# Nanobody design review: Mycobacterium tuberculosis acyl-CoA synthetase

Target, acyl-CoA synthetase from Mycobacterium tuberculosis: MVRTARGMVYTEPVTNALGLITGVDLAVTYGVLVRGRHVAVSAVTLLPGATITAADLTEAVASMPVGLGPDIVHVVPQLTLSGTYRPTVSALRANGIPKAGRQAWYFNSGGNEYRRLTPAVRTELTGQHRRGNA

Starting nanobody, numbered sequentially rather than by an antibody scheme: QVQLVETGGGLVQAGGSLRLSCAASGNISSIRIMGWFRQAPGKQRELVAAIKRDGTAGYADSVKGRFTISRDNTKGSVYLQMNSLKPEDTAVYYCAAALEGYSLRRADYWGRGTQVTVSS

Folding the sequences together gives this model.
């Protein structure tokens, strides 16, 4: 599980919900530590030719019987999840908050929906404008 | 261990059809997803179609509407029906399989390939 500013995110239910989206191949959900608080991130791979939208993510999370969805979702080209020592998950976690772009989304609590992850939102999440602030 | 053997390649005129087969043997119950890649001379290998155990399939944009992938989970076989073939589809076609916890692009199991040649 991941303790976020919005509450507890349970990784297995989220991963299962994202895996039910048509076009998703594989998903993983992990926590990223940012300024003393965890952000829940899901990485997904896609079937060939597939795309996913903010609406697909919003509907998938809304369909969960209980619990919160991830703060961030992004598409990655590949995943390997077997074993606790596989570097793919460690590299994803170490890279922190995903880059803004067409294949990354954040959860907007005000609208109760996913939206495209923008550079401004990413900067706010990482606190880059507050560099050096202990 | 999993072994994959492709059949069904050959020479065909543009507009024609071919059906590729991929027979899997060994520990086939562990296969989560199978797919077809292709590689033309001097080009990078590309994923053209994939199918999960539950029958959910995806297709590269270049083949959507022309190619159909199907799977027989009991036999561990995967098929690629290729219709309306174009010279651009000329390539060696490879079958690939991924186990639990692996995306197909990280597959460890590959066939030797079968040549498909589409003449204009």
């Amino acid at each position: 599980m991941v303790r976020t500013a919005r509450g507890m995110v349970y990784t297995e239910p989220v991963t299962n919900a994202l895996g039910l989206i048509t076009g998703v191949d594989l998903a993983v959900t992990y926590g990223v530590l940012v300024r003393g608080r965890h952000v829940a991130v899901s990485a997904v791979t896609l079937l060939p030719g597939a795309t996913i939208t903010a609406a697909d993510l919003t509907e998938a999370v809304a369909s969960m019987p209980v619990g919160l969805g991830p703060d961030i979702v992004h598409v990655v080209p590949q995943l390997t999840l077997s074993g606790t020592y596989r570097p793919t998950v460690s590299a994803l976690r170490a890279n922190g908050i995903p880059k803004a772009g067409r294949q990354a989304w954040y959860f907007n609590s005000g609208g109760n929906e996913y939206r495209r992850l923008t550079p401004a939102v990413r900067t706010e999440l990482t606190g880059q404008h507050r560099r050096g602030n202990a | 261990q999993v072994q994959l053997v492709e059949t069904g390649g050959g020479l065909v005129q543009a507009g024609g059809s071919l059906r590729l087969s991929c027979a899997a043997s060994g520990n086939i119950s562990s296969i989560r997803i199978m797919g077809w890649f292709r590689q033309a001379p001097g080009k990078q290998r590309e994923l053209v179609a994939a199918i999960k155990r539950d029958g959910t399939a995806g297709y590269a944009d270049s083949v959507k509407g022309r190619f159909t992938i199907s799977r027989d989970n009991t036999k561990g076989s995967v098929y690629l029906q290729m219709n309306s073939l174009k010279p651009e589809d000329t390539a060696v076609y490879y079958c690939a399989a991924a186990l639990e916890g692996y995306s197909l692009r990280r597959a460890d199991y590959w066939g030797r390939g079968t040549q498909v040649t589409v003449s204009s």

All structures and binding changes here came from a model's prediction and assessment of each variant's interface, not from measurement.

## CDR3 and CDR1 at target P77 and D25

The first design carried R105N in CDR3 and outperformed the starting nanobody in silico. The arginine had only grazed target L46, P77 and Q78, whereas the asparagine formed a hydrogen bond to the backbone of P77. A shorter polar side chain apparently suited that distance, although binder Y102 lost its hydrogen bond to target S82. This design became the current lead.

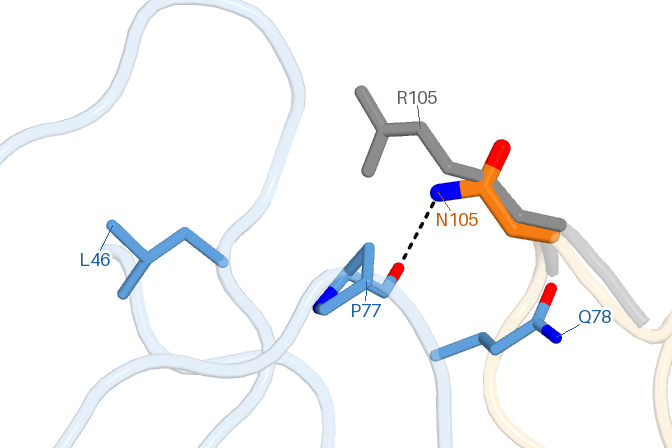
R105N beside target L46, P77 and Q78, with the old side chain in gray, the new one in orange and target residues in blue. The close-ups each come from a single predicted structure, whose polar contacts are dashed; the text follows the consensus of the predictions, so the two can differ.

Combining R32D in CDR1 with the reversion N105R sharply reduced predicted binding. R32 had formed a salt bridge with target D25, hydrogen-bonded to its backbone and rested against L26; the variant could not be placed reliably on the target. Since the starting nanobody had tolerated R105, the likely cause was R32D, which put a negative charge opposite D25.

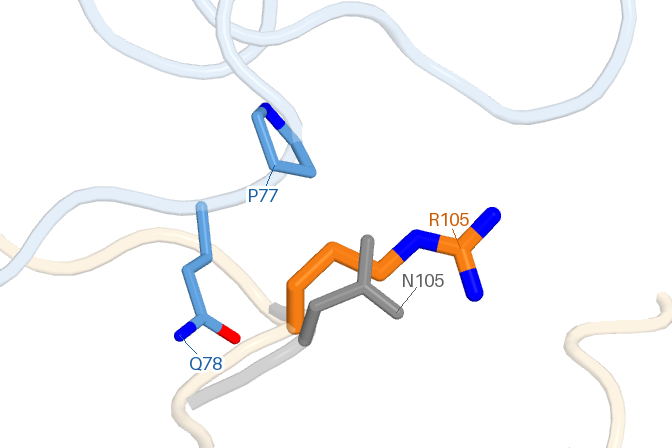
N105R overlaid on the lead's pose, near target P77 and Q78.

## Backbone pairing at target P48 and L81

Y59H in CDR2 left predicted binding about the same and was not kept. The tyrosine had made main-chain hydrogen bonds with target P48 and G49, and the histidine retained the one to P48. Such bonds do not directly involve the side chain, which may explain the tolerance.

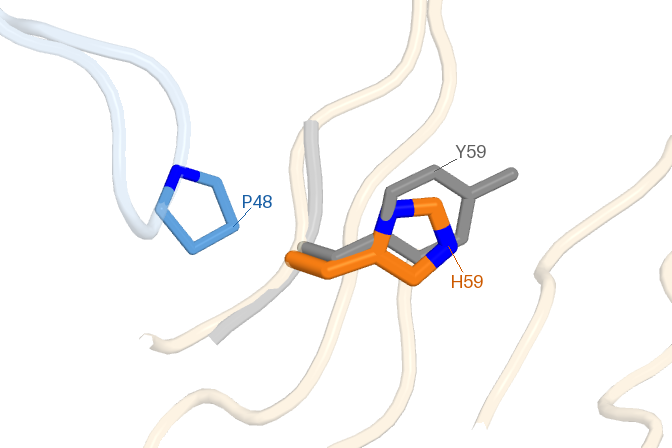
Y59H next to target P48.

The predicted effect of G101A in CDR3 was strongly negative. The glycine had paired backbone to backbone with target L81, and one added methyl group left the model without a dependable complex. The loop may have needed either the close approach or the unusual backbone angles that glycine allows.

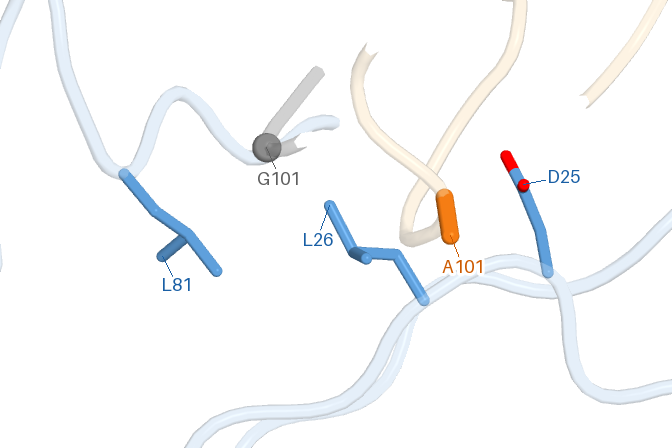
G101A superimposed on the lead's pose, with target D25, L26 and L81.

A design with G101Q and Y102W also underperformed badly in silico. In the current lead, Y102 lay against target T80 and S82, beside the glycine's bond to L81; the variant's binding mode was uncertain. Losing the glycine could have been enough, so the result said little about tryptophan.

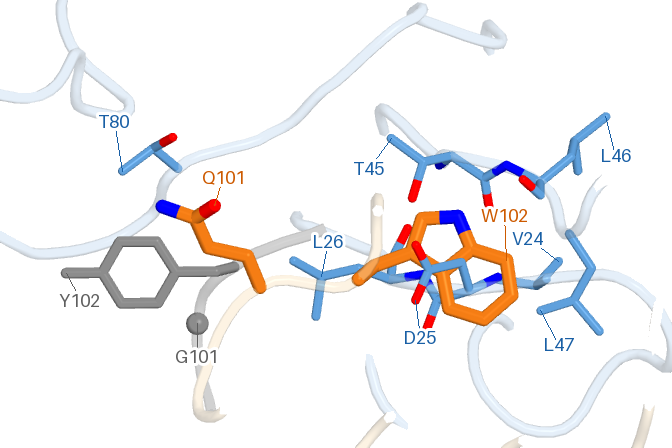
G101Q and Y102W on the lead's pose, among target V24 to L26, T45 to L47 and T80.

## The loops around target T22 to D25, L47 and Q78

With three CDR2 mutations, K52L, T56F and Y59L, the nanobody was predicted to bind far worse. K52 had hydrogen-bonded to the backbone of target G19 and V24 while leaning on target L47. T56 had only brushed that leucine, and Y59 had paired with target P48 and G49. No reliable complex emerged. Leucine cannot replace the bonds of a lysine amino group, a plausible cause that this design did not isolate.

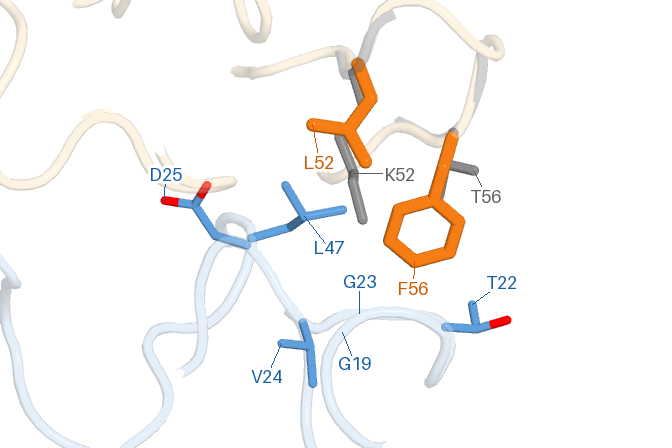
K52L and T56F overlaid on the lead's pose, near target G19, T22 to D25 and L47.

On its own, I33Y in CDR1 greatly reduced predicted binding. The isoleucine had made only glancing contact with target D25 and L47, yet the tyrosine variant could not be positioned with confidence. Light contact evidently did not mean there was room for an aromatic ring.

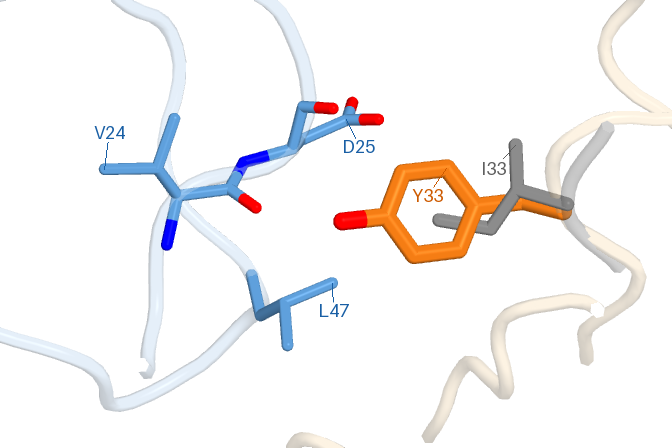
I33Y set on the lead's pose, beside target V24, D25 and L47.

T56D in CDR2 and R106N in CDR3 together had a positive predicted effect. Where T56 had skimmed target L47, D56 sat against T22 and hydrogen-bonded to the backbone of G23. N106 preserved the arginine's contact with target Q78 and added a hydrogen bond to the backbone of L79. Binder I33 also settled against target D25. Either mutation could have driven the gain, and both were carried into the current lead.

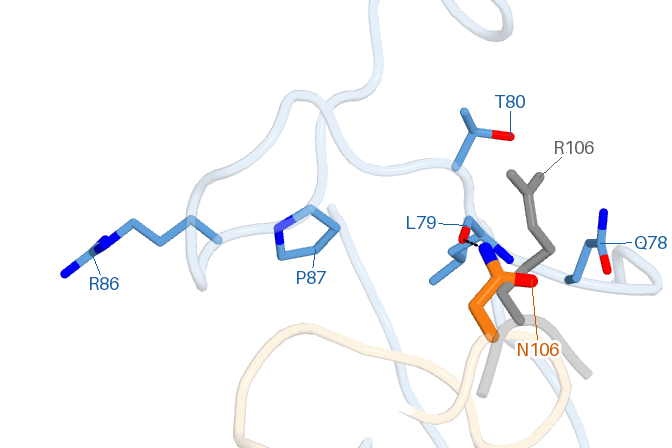
R106N with target Q78, L79, T80, R86 and P87.

A design combining A50F and K52M in CDR2 with G101V in CDR3 was predicted to bind much worse. A50 had nestled against target P48, K52 had bonded to G19 and V24, and G101 by now touched L26 and L81 only lightly. The variant gave no trustworthy arrangement. Added bulk at position 50, loss of the lysine's amino group and loss of the glycine were all possible causes.

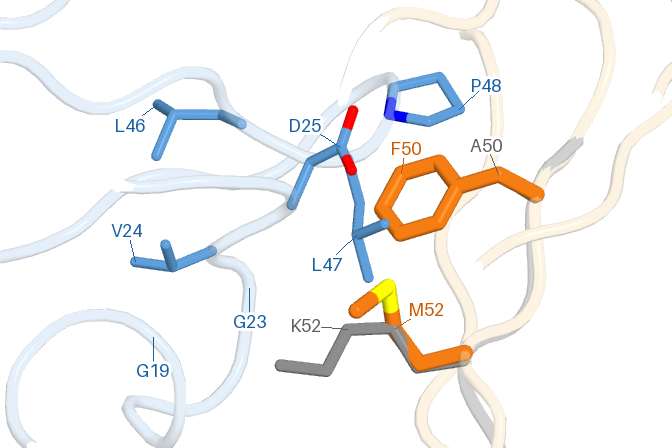
A50F and K52M on the lead's pose, near target G19, G23 to D25 and L46 to P48.

Predicted binding fell steeply with K52L and N106M. In the current lead, K52 bonded to the target backbone at G19 and V24, and N106 did so at L79 while touching Q78. Neither hydrophobic replacement could make such side-chain bonds, which may be why the model found no convincing complex. Their separate costs remained unknown.

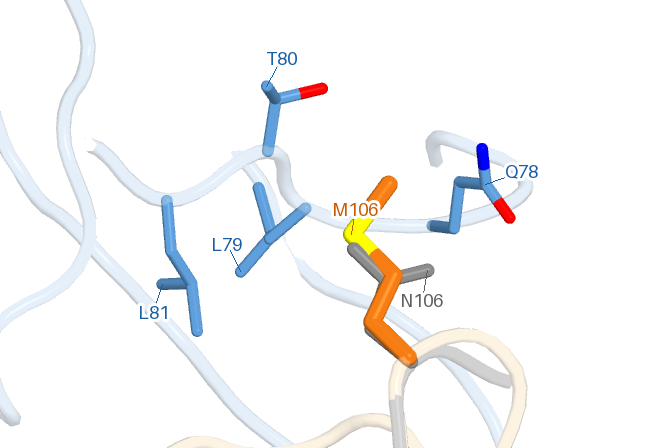
N106M superimposed on the lead's pose, along target Q78 to L81.

## CDR2 against target L47 and P48, with CDR3

The pairing of G58Y in CDR2 and L104K in CDR3 underperformed the current lead in silico by a wide margin. G58 had been just within reach of target L47 and P48, and L104 had hydrogen-bonded to target D25 through its own backbone. The new contacts could not be established. A ring might have crowded position 58, or lysine might have disturbed CDR3.

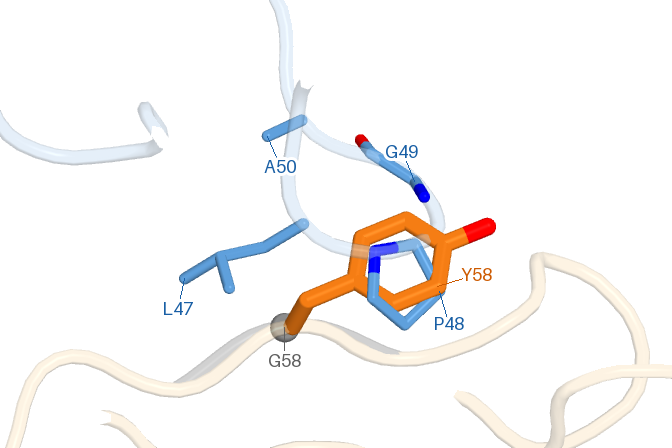
G58Y overlaid on the lead's pose, beside target L47, P48, G49 and A50.

For A50Y with N105T, the predicted effect was large and negative. Binder A50 had fitted against target P48 and N105 had bonded to the backbone of target P77, but the variant had no well-defined placement. As with phenylalanine, an aromatic side chain at position 50 may have been too large, though neither was tested alone.

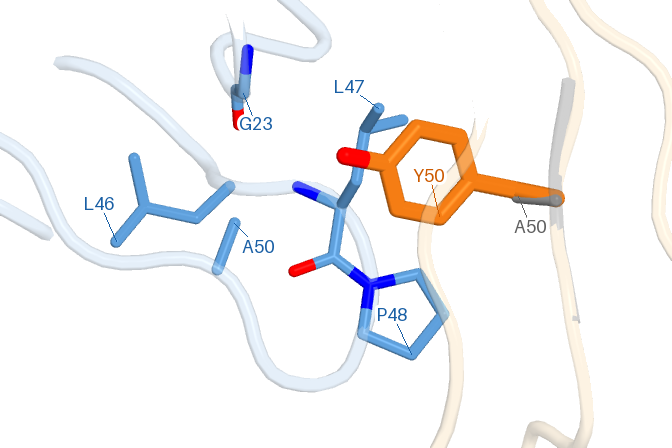
Binder A50Y on the lead's pose, near target G23, L46, L47, P48 and A50.

## The surroundings of target D25

I33Y was tried again, now in the lead containing D56 and N106, and was predicted to bind far worse. Here the isoleucine had rested directly against target D25, and tyrosine again left the complex unresolved. The same result in two backgrounds strengthened the inference that the ring did not fit.

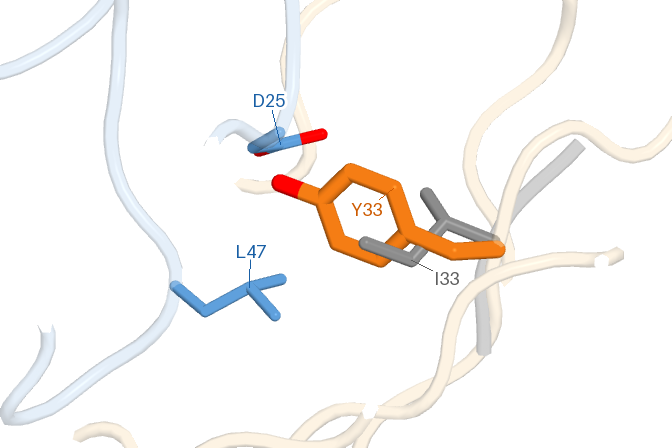
I33Y superimposed on the lead's pose, with target D25 and L47.

Introducing I33E and D56F together reduced predicted binding severely, and no credible pose remained. Glutamate would have brought a negative charge to where I33 met target D25. Phenylalanine replaced the small polar residue that had touched target T22 and bonded to G23. Either change could have accounted for the loss.

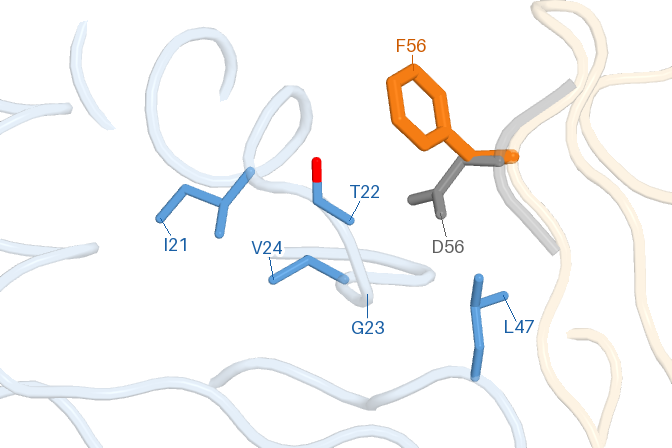
D56F overlaid on the lead's pose, near target I21 to V24 and L47.

A design with D54N in CDR2 and L104I and N105E in CDR3 was predicted to bind better, and it became the current lead. Position 54 had no consistent target contact before or after, and I104 kept the main-chain hydrogen bond to target D25. E105 gave up the bond to target P77 and sat near the like charge of D25, normally an unfavorable arrangement. Binder N106 did gain a hydrogen bond to target Q78, but the contacts did not fully explain the improvement or single out one mutation.

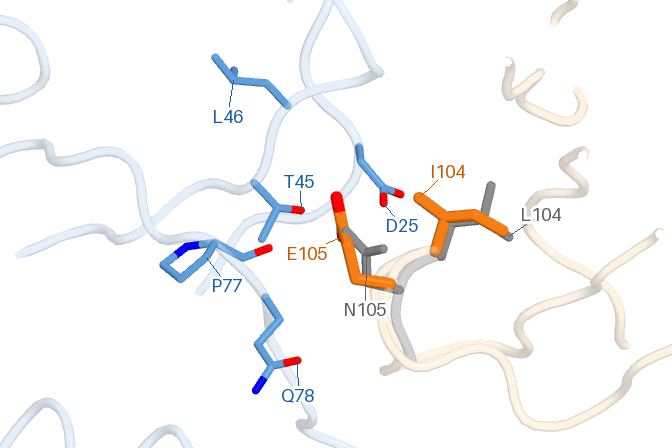
L104I and N105E with target D25, T45, L46, P77 and Q78.

R32K and I33L in CDR1, together with I104T in CDR3, underperformed heavily in silico. All three original residues had engaged target D25: R32 by a salt bridge and a hydrogen bond, I33 by packing, and I104 through its backbone. Although lysine kept the charge and leucine the hydrophobicity, the model could not settle on a complex. Exact shape may have mattered here, including arginine's broad, flat guanidinium group, but the mutations were not separated.

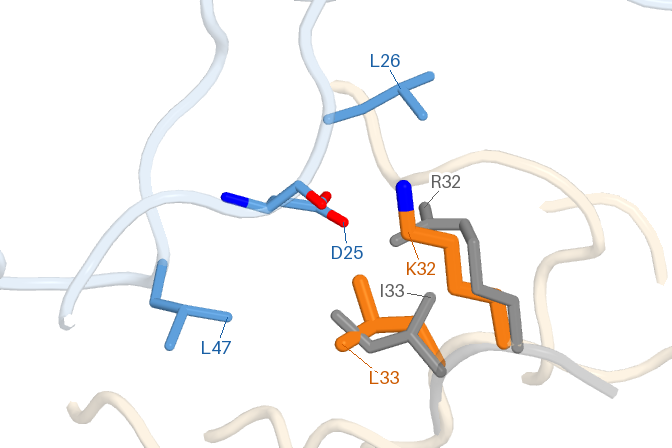
R32K and I33L on the lead's pose, beside target D25, L26 and L47.

With E105T, predicted binding was essentially unchanged, so the current lead kept its glutamate. Threonine removed the like charge near target D25 and restored the hydrogen bond to the backbone of P77, while binder N106 lost its bond to target Q78. These effects may have cancelled. The tolerance of threonine also cast suspicion on A50Y in the earlier pairing with N105T, although the background differed.

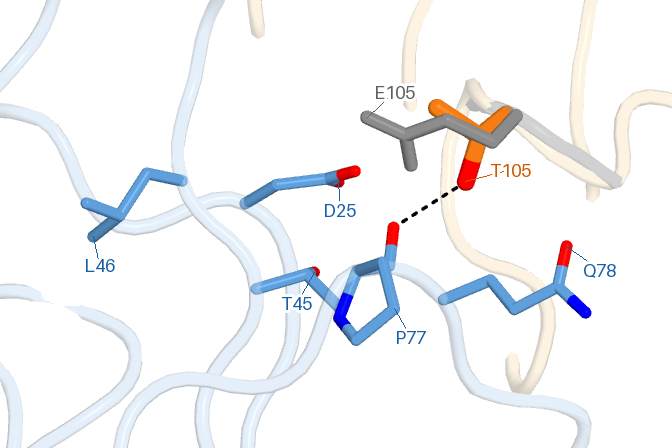
E105T with target D25, T45, L46, P77 and Q78.

## The interface as a whole

The best design differed from the start by D54N, T56D, L104I, R105E and R106N. It was predicted to bind far better than the starting nanobody, and its interface was modelled with confidence.

Final sequence: QVQLVETGGGLVQAGGSLRLSCAASGNISSIRIMGWFRQAPGKQRELVAAIKRNGDAGYADSVKGRFTISRDNTKGSVYLQMNSLKPEDTAVYYCAAALEGYSIENADYWGRGTQVTVSS

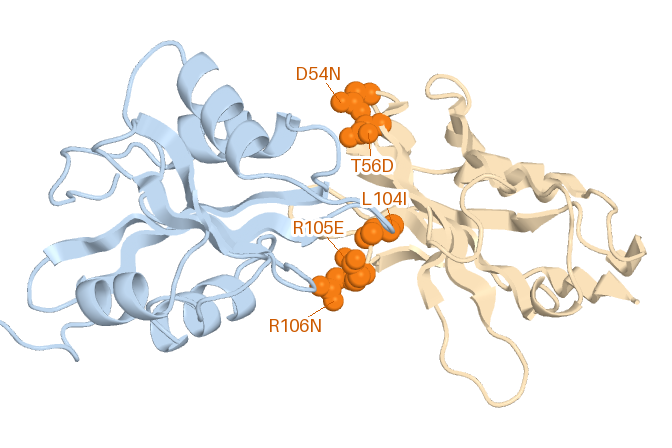
The final complex, with the target in pale blue, the binder in pale orange and the side chains that differ from the start as orange spheres.

The predictions favored a binder that engaged target D25 and made many hydrogen bonds to the target's exposed backbone. In CDR1, this meant arginine at position 32 for the salt bridge, with isoleucine at 33 packed alongside. In CDR2, it meant lysine at 52 reaching target G19 and V24, and a short polar residue, aspartate, at 56 near T22 and G23. Binder A50 and framework L47 lay against target P48, while the backbone of binder Y59 paired with P48 and G49, and framework K64 bonded to G49.

In CDR3, the favored arrangement had glycine at 101 and serine at 103 pairing with the target backbone at L81, S82 and L79, and tyrosine at 102 against target T80 and S82. Position 104 reached target D25 through its backbone with either leucine or isoleucine, and asparagine at 106 bonded to target Q78, L79 and T80. There was some latitude at 59, which accepted histidine, and at 105, which accommodated asparagine, glutamate or threonine.

The predictions argued most directly against replacing G101, placing tyrosine at 33 or reversing the charge at 32. Hydrophobic replacements at 52, 56 and 106 and aromatic rings at 50 and 58 also looked worth avoiding, though that evidence came only from designs with several mutations.